The target is a UPF0236 family transposase-like protein from Lactobacillus helveticus.

Target sequence: MESIIADIVKIIKSENNVLAREKALMCYFFDLMGELMKLALEEVDVGLVDETKKQGYQIEKKNKRSVVTVFGEISYWRRRYVCPGRKAKYPLDQLMGYDKYKRYSVLAVKNILQVSAVSTYRNTALAVNTLSSFNISHSQVGK

Starting minibinder sequence: SLREMLEVAKEYEGEDKKTALLFLYIFAEFWYFVAPAFIFRSGGSEEEIEEVQEESLEVMEEALEELEELQ

Predicted structure:
């Protein structure tokens, strides 16, 4: 909490240009939303432990997964479960239904870029720079 | 609800409508990932989670369709 306010104050003090300041704040905000999404996913994964064990499964290990979003690439850890005679599974991944989501995420990026070509220069520049920076930066850094 | 937010966003005109729809899309995607945690905390069911996820994806799609029409 205190570090978030300090980070915002630092951004405000370090950028005199209004557009650059807004871009930096939006990038910070998108990163923060991504962290909240990671924490939420990991909390749900914990919440699935008891029901999954009741079904006869045992926790084998935690594996990392990444999902590409408008906020960038979100990485989180979730449990892989095993049961003799059954296929191993990730209950969190089953609950989320990423097949439906992947379709919308890709479409969203394309449409945001297309709409940005016709928006006002300020809103267009902010949206394009924010989404491009988040997507490119997070993907490349993970390498 | 996300449905109510979509109806409010549609009441705007011009650049304000584009801005509202863009933020709605962003929030709907955020909610898709975050709402399951809130539903679990409140003792909600997997069906309630699926309903919220489906609503979130539908609002994301409709917001994009509205943005495309504003060309």
């Amino acid at each position: 909490m205190e570090s978030i306010i300090a980070d915002i104050v630092k951004i405000i003090k370090s950028e005199n240009n209004v557009l650059a300041r807004e871009k930096a704040l939006m990038c910070y905000f998108f990163d923060l939303m991504g962290e909240l999404m990671k924490l939420a996913l990991e909390e749900v994964d914990v919440g699935l432990v008891d029901e999954t064990k009741k079904q006869g499964y045992q926790i084998e290990k935690k594996n990392k997964r990444s999902v590409v979003t408008v906020f960038g690439e979100i990485s989180y850890w979730r449990r892989r479960y095993v049961c003799p005679g059954r296929k191993a599974k990730y209950p969190l991944d089953q609950l989320m239904g990423y097949d439906k989501y992947k379709r919308y995420s890709v479409l969203a990026v394309k449409n945001i870029l297309q709409v940005s070509a016709v928006s006002t220069y300020r809103n267009t520049a902010l949206a394009v720079n924010t989404l491009s920076s988040f997507n490119i930066s997070h993907s490349q850094v993970g390498k | 609800s996300l449905r109510e937010m979509l109806e409010v966003a549609k009441e705007y005109e011009g650049e304000d409508k584009k801005t509202a729809l863009l933020f709605l899309y962003i929030f709907a995607e955020f909610w898709y990932f975050v709402a399951p945690a809130f539903i679990f905390r409140s003792g909600g069911s997997e069906e309630e989670i699926e309903e919220v996820q489906e609503e979130s994806l539908e609002v994301m799609e409709e917001a994009l369709e509205e943005l495309e029409e504003l060309q």

Every structure and binding outcome here was inferred from computation, and nothing was measured.

## Mutant 1: I26E+L64V

Ile26, in binder helix 2, lay against target Phe30 and Phe71, while Leu64, in helix 3, touched target Ala108 and Asn111. The substitutions were predicted to destabilize the complex severely, so the starting sequence remained the working design. No reliable binding arrangement emerged. Placing a charged carboxylate against two aromatic rings was a plausible cause.

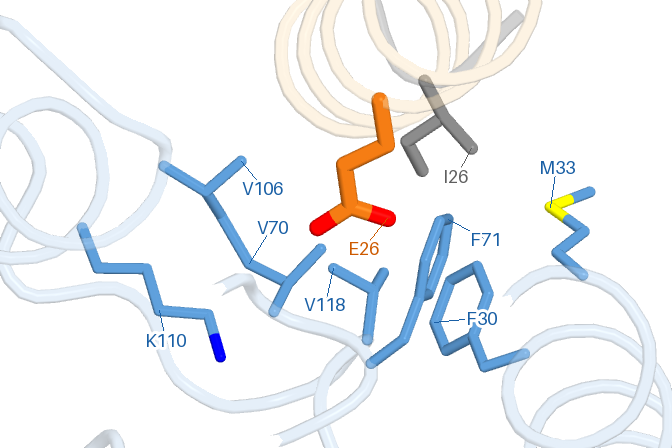
I26E near target Phe30 and Phe71, with the old side chain gray, the new one orange and target residues blue. The close-ups each come from a single predicted structure, whose polar contacts are dashed; the text follows the consensus of the predictions, so the two can differ.

## Mutant 2: E29K+E61Q+L64P

Binder Glu29 rested on target Thr69, Val70 and Tyr101, hydrogen-bonding to the Val70 backbone and to Tyr101. Glu61 hydrogen-bonded to target Tyr104, and Leu64 touched Ala108 and Asn111. A large destabilization was predicted, and the mutant was dropped. The binder could not be placed with confidence. Lysine cannot accept hydrogen bonds as glutamate does, and proline disrupts helices, so either could have contributed.

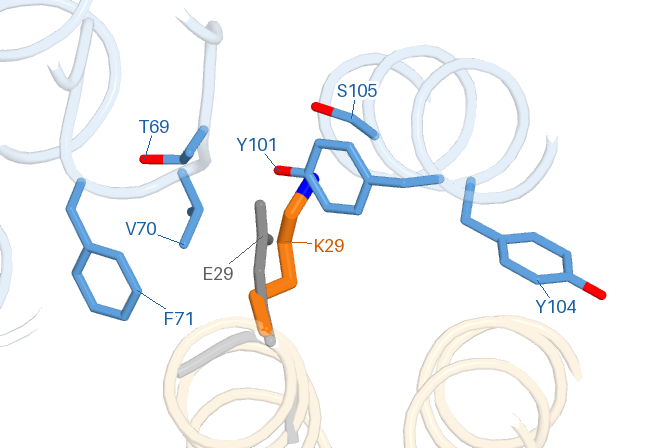
E29K, laid onto the earlier design's pose, beside target Thr69, Val70 and Tyr101.

## Mutant 3: E29W+F40W

Tryptophans replaced binder Glu29, with its bonds to target Val70 and Tyr101, and Phe40, which touched target Leu48. This pair was predicted to destabilize the complex greatly and was discarded. Its placement was again uncertain. A bulky indole may have fitted poorly into the polar site at position 29, although F40W could share the blame.

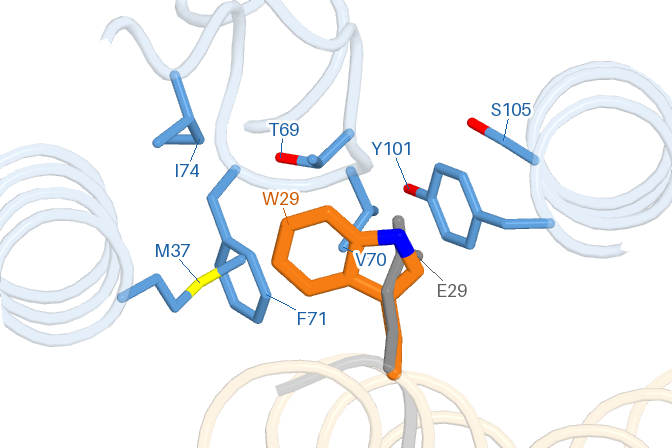
E29W, laid onto the earlier design's pose, among target Thr69, Val70 and Tyr101.

## Mutant 4: E15H+Y32I+A37Y

In binder helix 2, Glu15 had no lasting contact, Tyr32 touched target Met96 and Tyr101 and hydrogen-bonded to the Met96 backbone, and Ala37 faced target Ala40. The mutant was predicted to destabilize the complex and was not kept. His15 stayed unengaged, and Ile32, lacking a hydroxyl, retained only Tyr101. Tyr37 added target Glu43, whose salt bridge with binder Arg41 disappeared. Either lost polar interaction may have mattered.

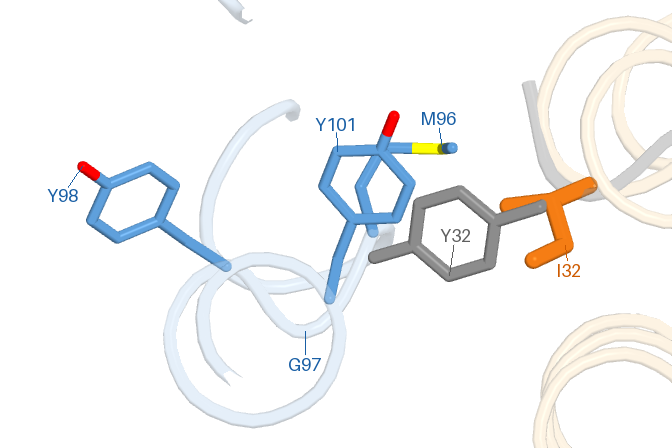
Y32I beside target Met96 and Tyr101.

## Mutant 5: E46F+Q53H

In binder helix 3, Glu46 lay on target Leu95, and Gln53 only grazed Leu95 and Met96. Together the substitutions were predicted to stabilize the complex, giving a new working design. Phe46 met target Leu48, while His53 touched Met96 and hydrogen-bonded to the Leu95 backbone. Binder Met60 also reached target Tyr101. This greasy patch probably suited rings better than flexible polar side chains.

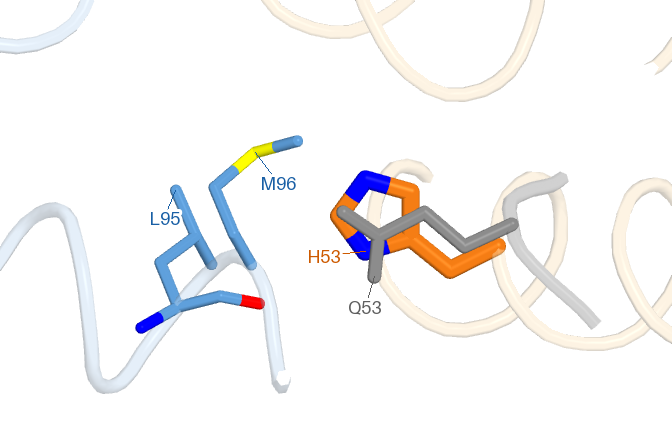
Q53H beside target Leu95 and Met96.

## Mutant 6: F40L+L64V

Binder Phe40 now touched target Val44, Gly47 and Leu48, and Leu64 touched target Leu107, Ala108 and Asn111. The prediction was a more stable complex, and both substitutions were carried forward. Leu40 kept only Val44, and Val64 had no persistent partner. Elsewhere, binder Leu22 gained target Leu113, and Tyr25 traded Ala108 for Val109. Smaller side chains may have let the helices settle differently. The tolerance of L64V here pointed to I26E as the problem in mutant 1.

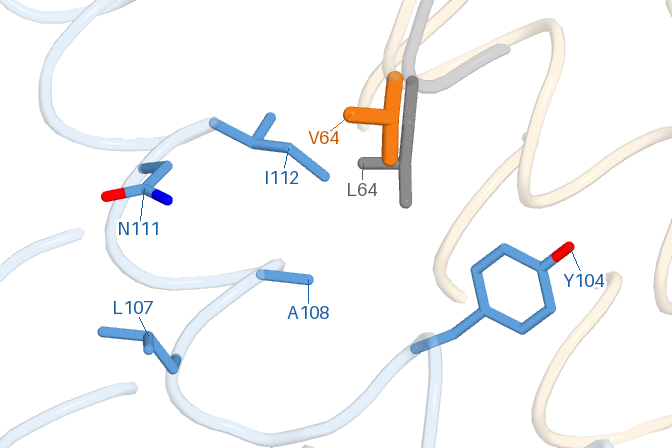
L64V near target Leu107, Ala108 and Asn111.

## Mutant 7: R41K+E68M+Q71L

Binder Arg41 formed a salt bridge with target Glu43. Glu68 had no consistent partner at this stage, and the terminal Gln71 brushed target Val115. Predicted stability was essentially unchanged, so the working design stood. Lys41 only skimmed Glu43, Met68 grazed target Tyr104, and Leu71 met Ile112. The added hydrophobic contact may have offset the lost bridge, or neither mattered much.

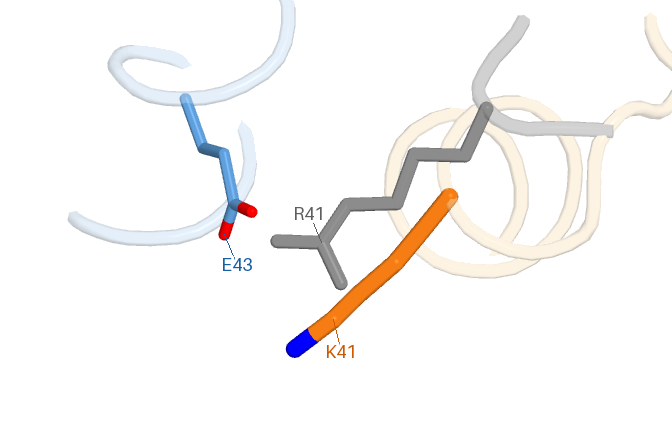
R41K beside target Glu43.

## Mutant 8: D16E+T19V+F23Q

Early in binder helix 2, Thr19 hydrogen-bonded to target Asn123, while Asp16 and Phe23 had no regular partners. The trio was predicted to stabilize the complex and became the working design. Glu16 remained free, but Val19 touched target Leu126, and Gln23 lay against Leu126 and Ala127, hydrogen-bonding to the Leu126 backbone. Gripping this target helix at two points probably outweighed the lost bond.

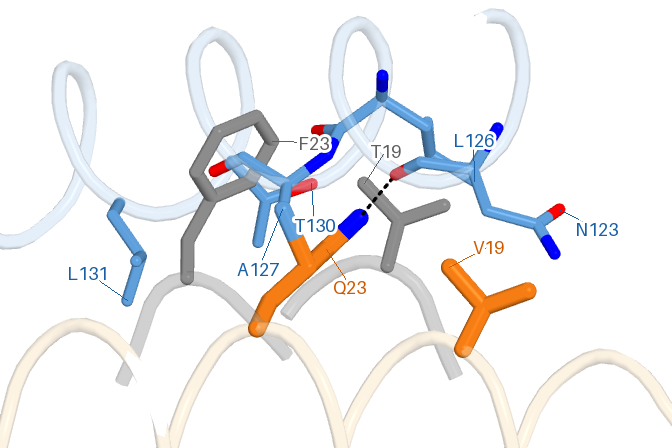
F23Q and T19V near target Asn123, Leu126 and Ala127.

## Mutant 9: Q23M+F33Y

Binder Gln23 held target Leu126 and Ala127. Phe33 sat in a pocket of target Met37, Leu41, Val67, Thr69, Ile74, Met96, Tyr98 and Tyr101. The complex was predicted to be destabilized, and neither change was kept. Met23 made no lasting contact, Tyr33 lost Ile74, Tyr98 and Tyr101, and binder Glu29 lost Val70 packing and its hold on Tyr101. Despite a new salt bridge from binder Glu50 to target Lys100, the added hydroxyl may have unsettled this largely nonpolar pocket.

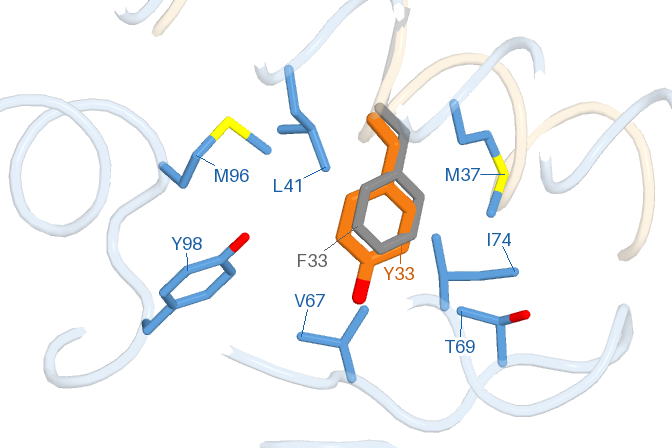
F33Y among target Met37, Leu41, Val67, Ile74 and Tyr98.

## Mutant 10: E61W+E68S

Binder Glu61 now only brushed target Lys102 and Ser105, and Glu68 had become the hydrogen-bond partner of target Tyr104. These substitutions were predicted to destabilize the complex and were set aside. Trp61 lay on Tyr104 and Leu107, while Ser68 merely grazed Asn111 and Val115. The binder shifted, losing contacts with target Val109, Ile112 and Leu113. The new ring apparently did not compensate for these losses and the missing bond.

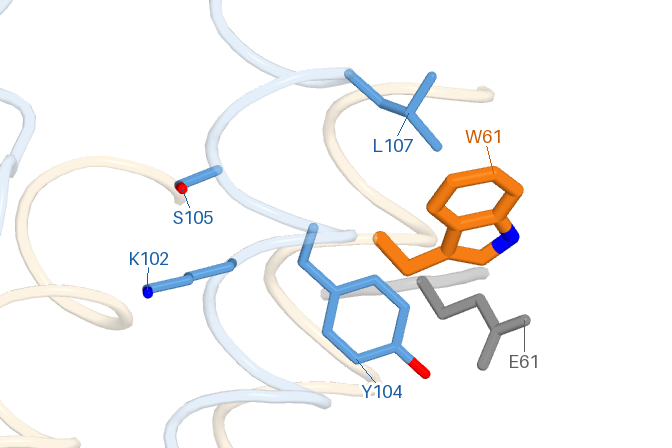
E61W near target Lys102, Tyr104, Ser105 and Leu107.

## Mutant 11: Y25L+I26L+Y32H

Binder Tyr25 touched target Val70, Ser105 and Val109 and hydrogen-bonded to the Val106 backbone. Ile26 touched target Phe71, and Tyr32 held Met96 and Tyr101. Predicted stability fell, and the working design was retained. In a shifted complex, Leu25 reached only Ala108, while Leu26 added Val70 and Leu126. His32 kept the backbone bond but no longer packed against Met96. Both tyrosines probably offered a breadth of contact that smaller residues lacked.

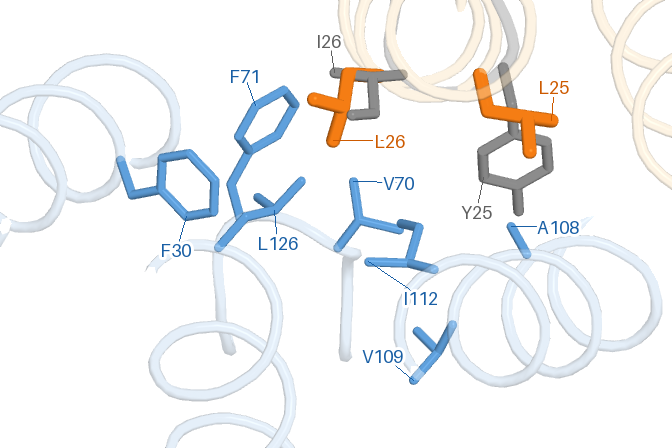
I26L and Y25L near target Val70, Phe71, Ala108 and Val109.

## Mutant 12: E15T+Q23I

Binder Glu15 was unengaged, and Gln23 touched target Leu126 and Ala127, with its bond to the Leu126 backbone. The pair was predicted to leave stability about the same and was not adopted. Thr15 grazed Leu126, and Ile23 lay against Ala127 and Leu131. Nonpolar packing may have made up for the hydrogen bond.

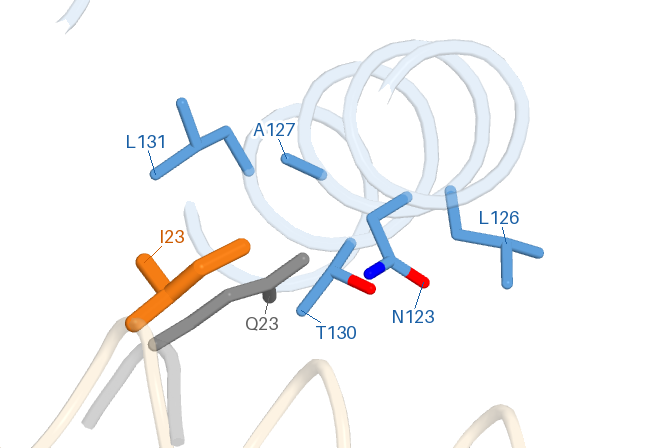
Q23I near target Leu126, Ala127 and Leu131.

## Mutant 13: I49F+E68A

Binder Ile49 rested on target Leu95, and Glu68 hydrogen-bonded to target Tyr104. Destabilization was predicted, so the mutant was dropped. Phe49 still touched Leu95, but binder Phe46 moved from target Leu48 to Leu95, and Ala68 lost contact. Crowding between neighboring rings or the missing bond could have been responsible.

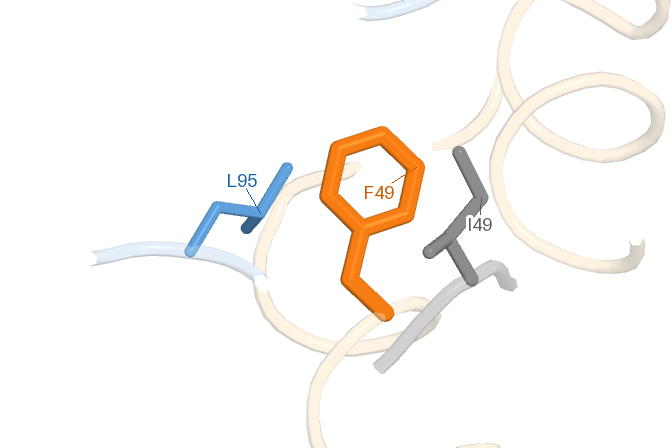
I49F beside target Leu95.

## Mutant 14: L22Y+E29Q+F46L

Binder Leu22 touched target Ile112 and Leu113, Glu29 bonded to Val70 and Tyr101, and Phe46 touched Leu48. The combination was predicted to destabilize the complex and went no further. Gln29 preserved all of glutamate's contacts. Tyr22 exchanged Leu113 for a hydrogen bond to target Ser116, Leu46 only skimmed Leu48 and Leu95, and the binder's tail released Ile112. Weaker hydrophobic packing seemed the likelier cause, although the lost charge could have counted.

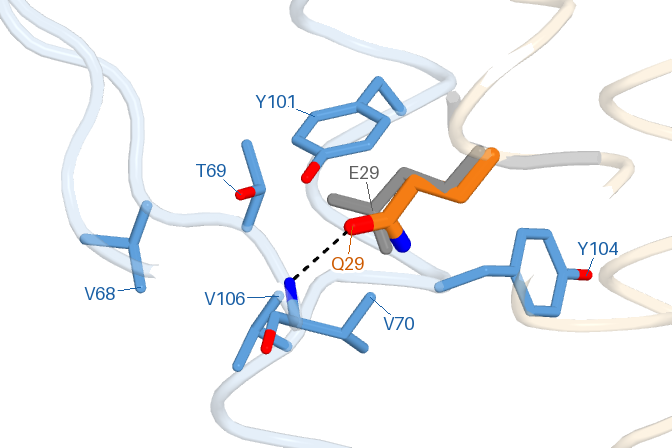
E29Q beside target Thr69, Val70 and Tyr101.

## Mutant 15: L22V+H53F

Binder Leu22 lay on target Ile112 and Leu113, while His53 touched Met96 and bonded to the Leu95 backbone. No appreciable change in stability was predicted, and the working design stayed. The binder shifted, with Val22 touching target Ile112 and Val115, and Phe53 touching Leu41, Leu95 and Met96. Broader ring packing may have balanced the lost hydrogen bond.

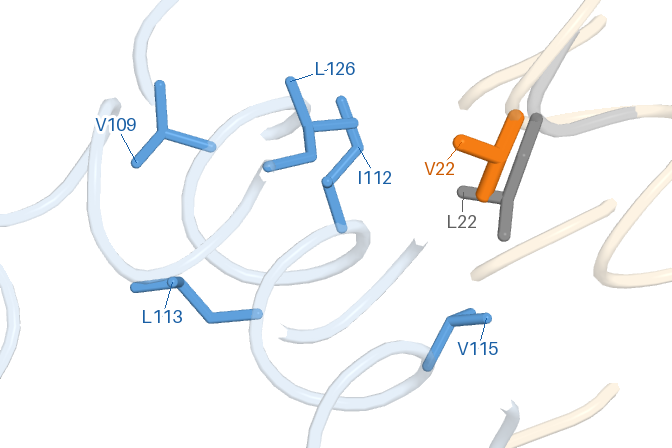
L22V near target Ile112, Leu113 and Val115.

## Mutant 16: Q23M+A37L+E61I

Binder Gln23 held target Leu126 and Ala127, Ala37 faced Ala40, and Glu61 brushed Lys102 and Ser105. The mutant was predicted to destabilize the complex and was passed over. Met23 touched only target Leu131, Leu37 added Glu43 and Val44, and Ile61 met Tyr104. The binder moved, and His53 lost its backbone bond. As in mutant 4, extra bulk at position 37 may have disturbed a close fit.

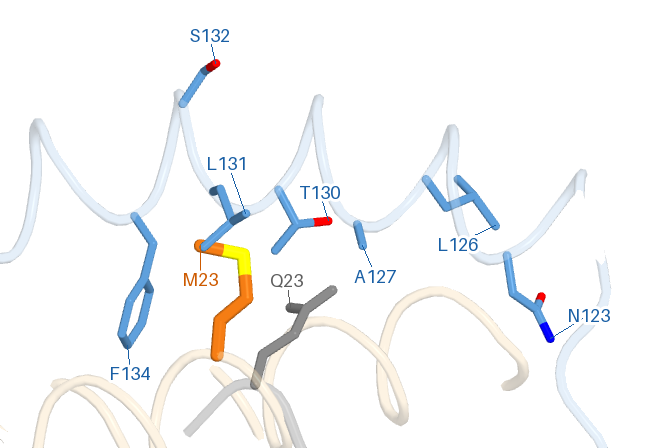
Q23M near target Leu126, Ala127 and Leu131.

## Mutant 17: L22V+Y25W

Binder Leu22 touched target Ile112 and Leu113, and Tyr25 spanned Val70, Ser105 and Val109 while bonding to the Val106 backbone. Stability was predicted to hold roughly level, so neither substitution was adopted. In a shifted arrangement, Val22 met target Tyr121. Trp25 kept tyrosine's packing partners, added Val106 and Leu113, and bonded to the Tyr104 backbone. A large ring with a hydrogen-bond donor apparently preserved the role, although the binder's tail lost Ile112.

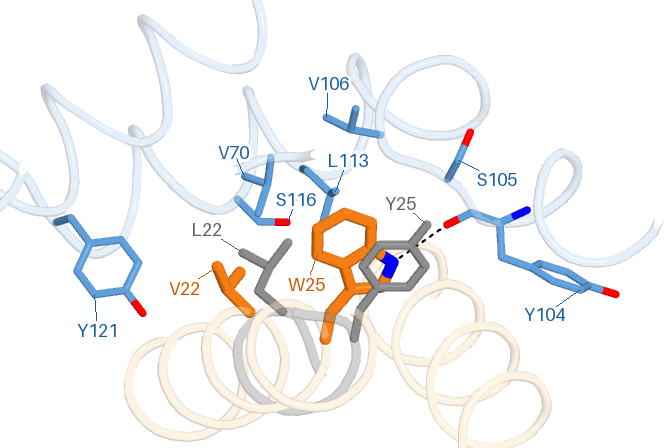
Y25W and L22V near target Val70, Tyr104, Val106, Leu113 and Tyr121.

## Mutant 18: Q23L+L57I

Binder Gln23 held target Leu126 and Ala127, and Leu57 lay against target Lys100 and Tyr101. The pair was predicted to destabilize the complex and was not retained. Leu23 found no lasting partner, and Ile57 moved to target Tyr104. Unlike isoleucine at position 23, leucine supplied no packing to replace the bond, which may explain part of the loss.

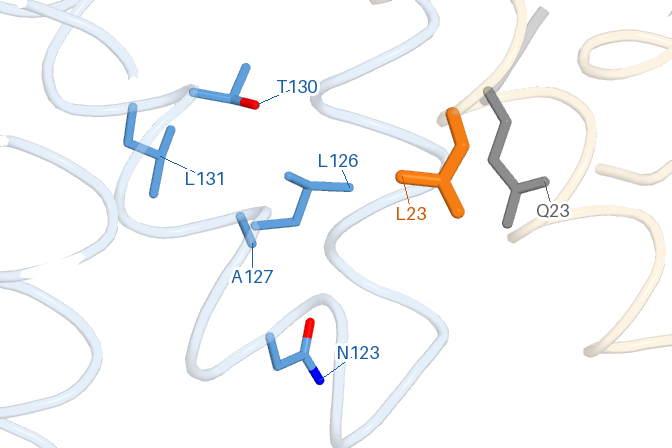
Q23L near target Leu126 and Ala127.

## What the predictions favor

The best design overall was mutant 8, which combined E46F+Q53H, F40L+L64V and D16E+T19V+F23Q. Its interface was modelled with confidence, and its complex was predicted to be far more stable than the starting one.

Final sequence: SLREMLEVAKEYEGEEKKVALLQLYIFAEFWYFVAPAFILRSGGSFEEIEEVHEESLEVMEEAVEELEELQ

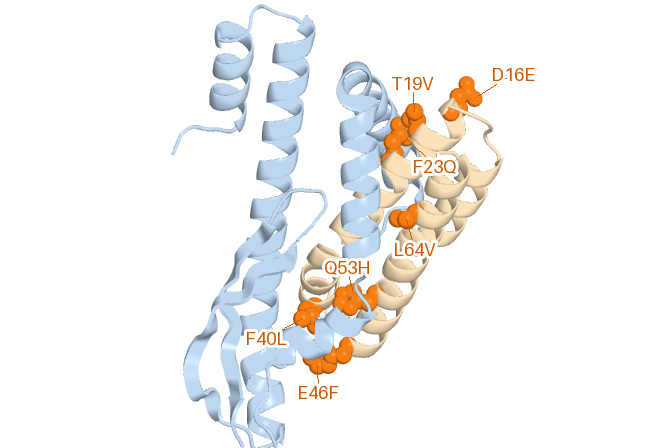
The whole final complex, with the target pale blue, the binder pale orange and side chains that differ from the start as orange spheres.

Because substitutions were always combined, preferences at single positions remain inferences. Binder helix 2 carried most of the interface. The predictions favor nonpolar Ile26, Phe30 and Phe33 against the surface formed by target Met37, Leu41 and Phe71, with a small residue at 37 facing target Ala40. They also favor large rings that can donate hydrogen bonds at 25 and 32, and glutamate at 29 to engage target Val70 and Tyr101.

Toward the edges, the predictions favor aliphatic residues at 19, 22 and 40, and glutamine or isoleucine at 23 to hold the target helix around Ala127. In helix 3, they favor phenylalanine at 46 against target Leu48, histidine or phenylalanine at 53 against Met96, Leu57 against Tyr101, and Glu68 toward Tyr104.

The predictions argue against charge at 26, lysine or tryptophan at 29, a hydroxyl at 33, bulk at 37, methionine or leucine at 23, and proline within helix 3. Larger hydrophobic residues often added local contacts while the predicted complex as a whole grew less stable.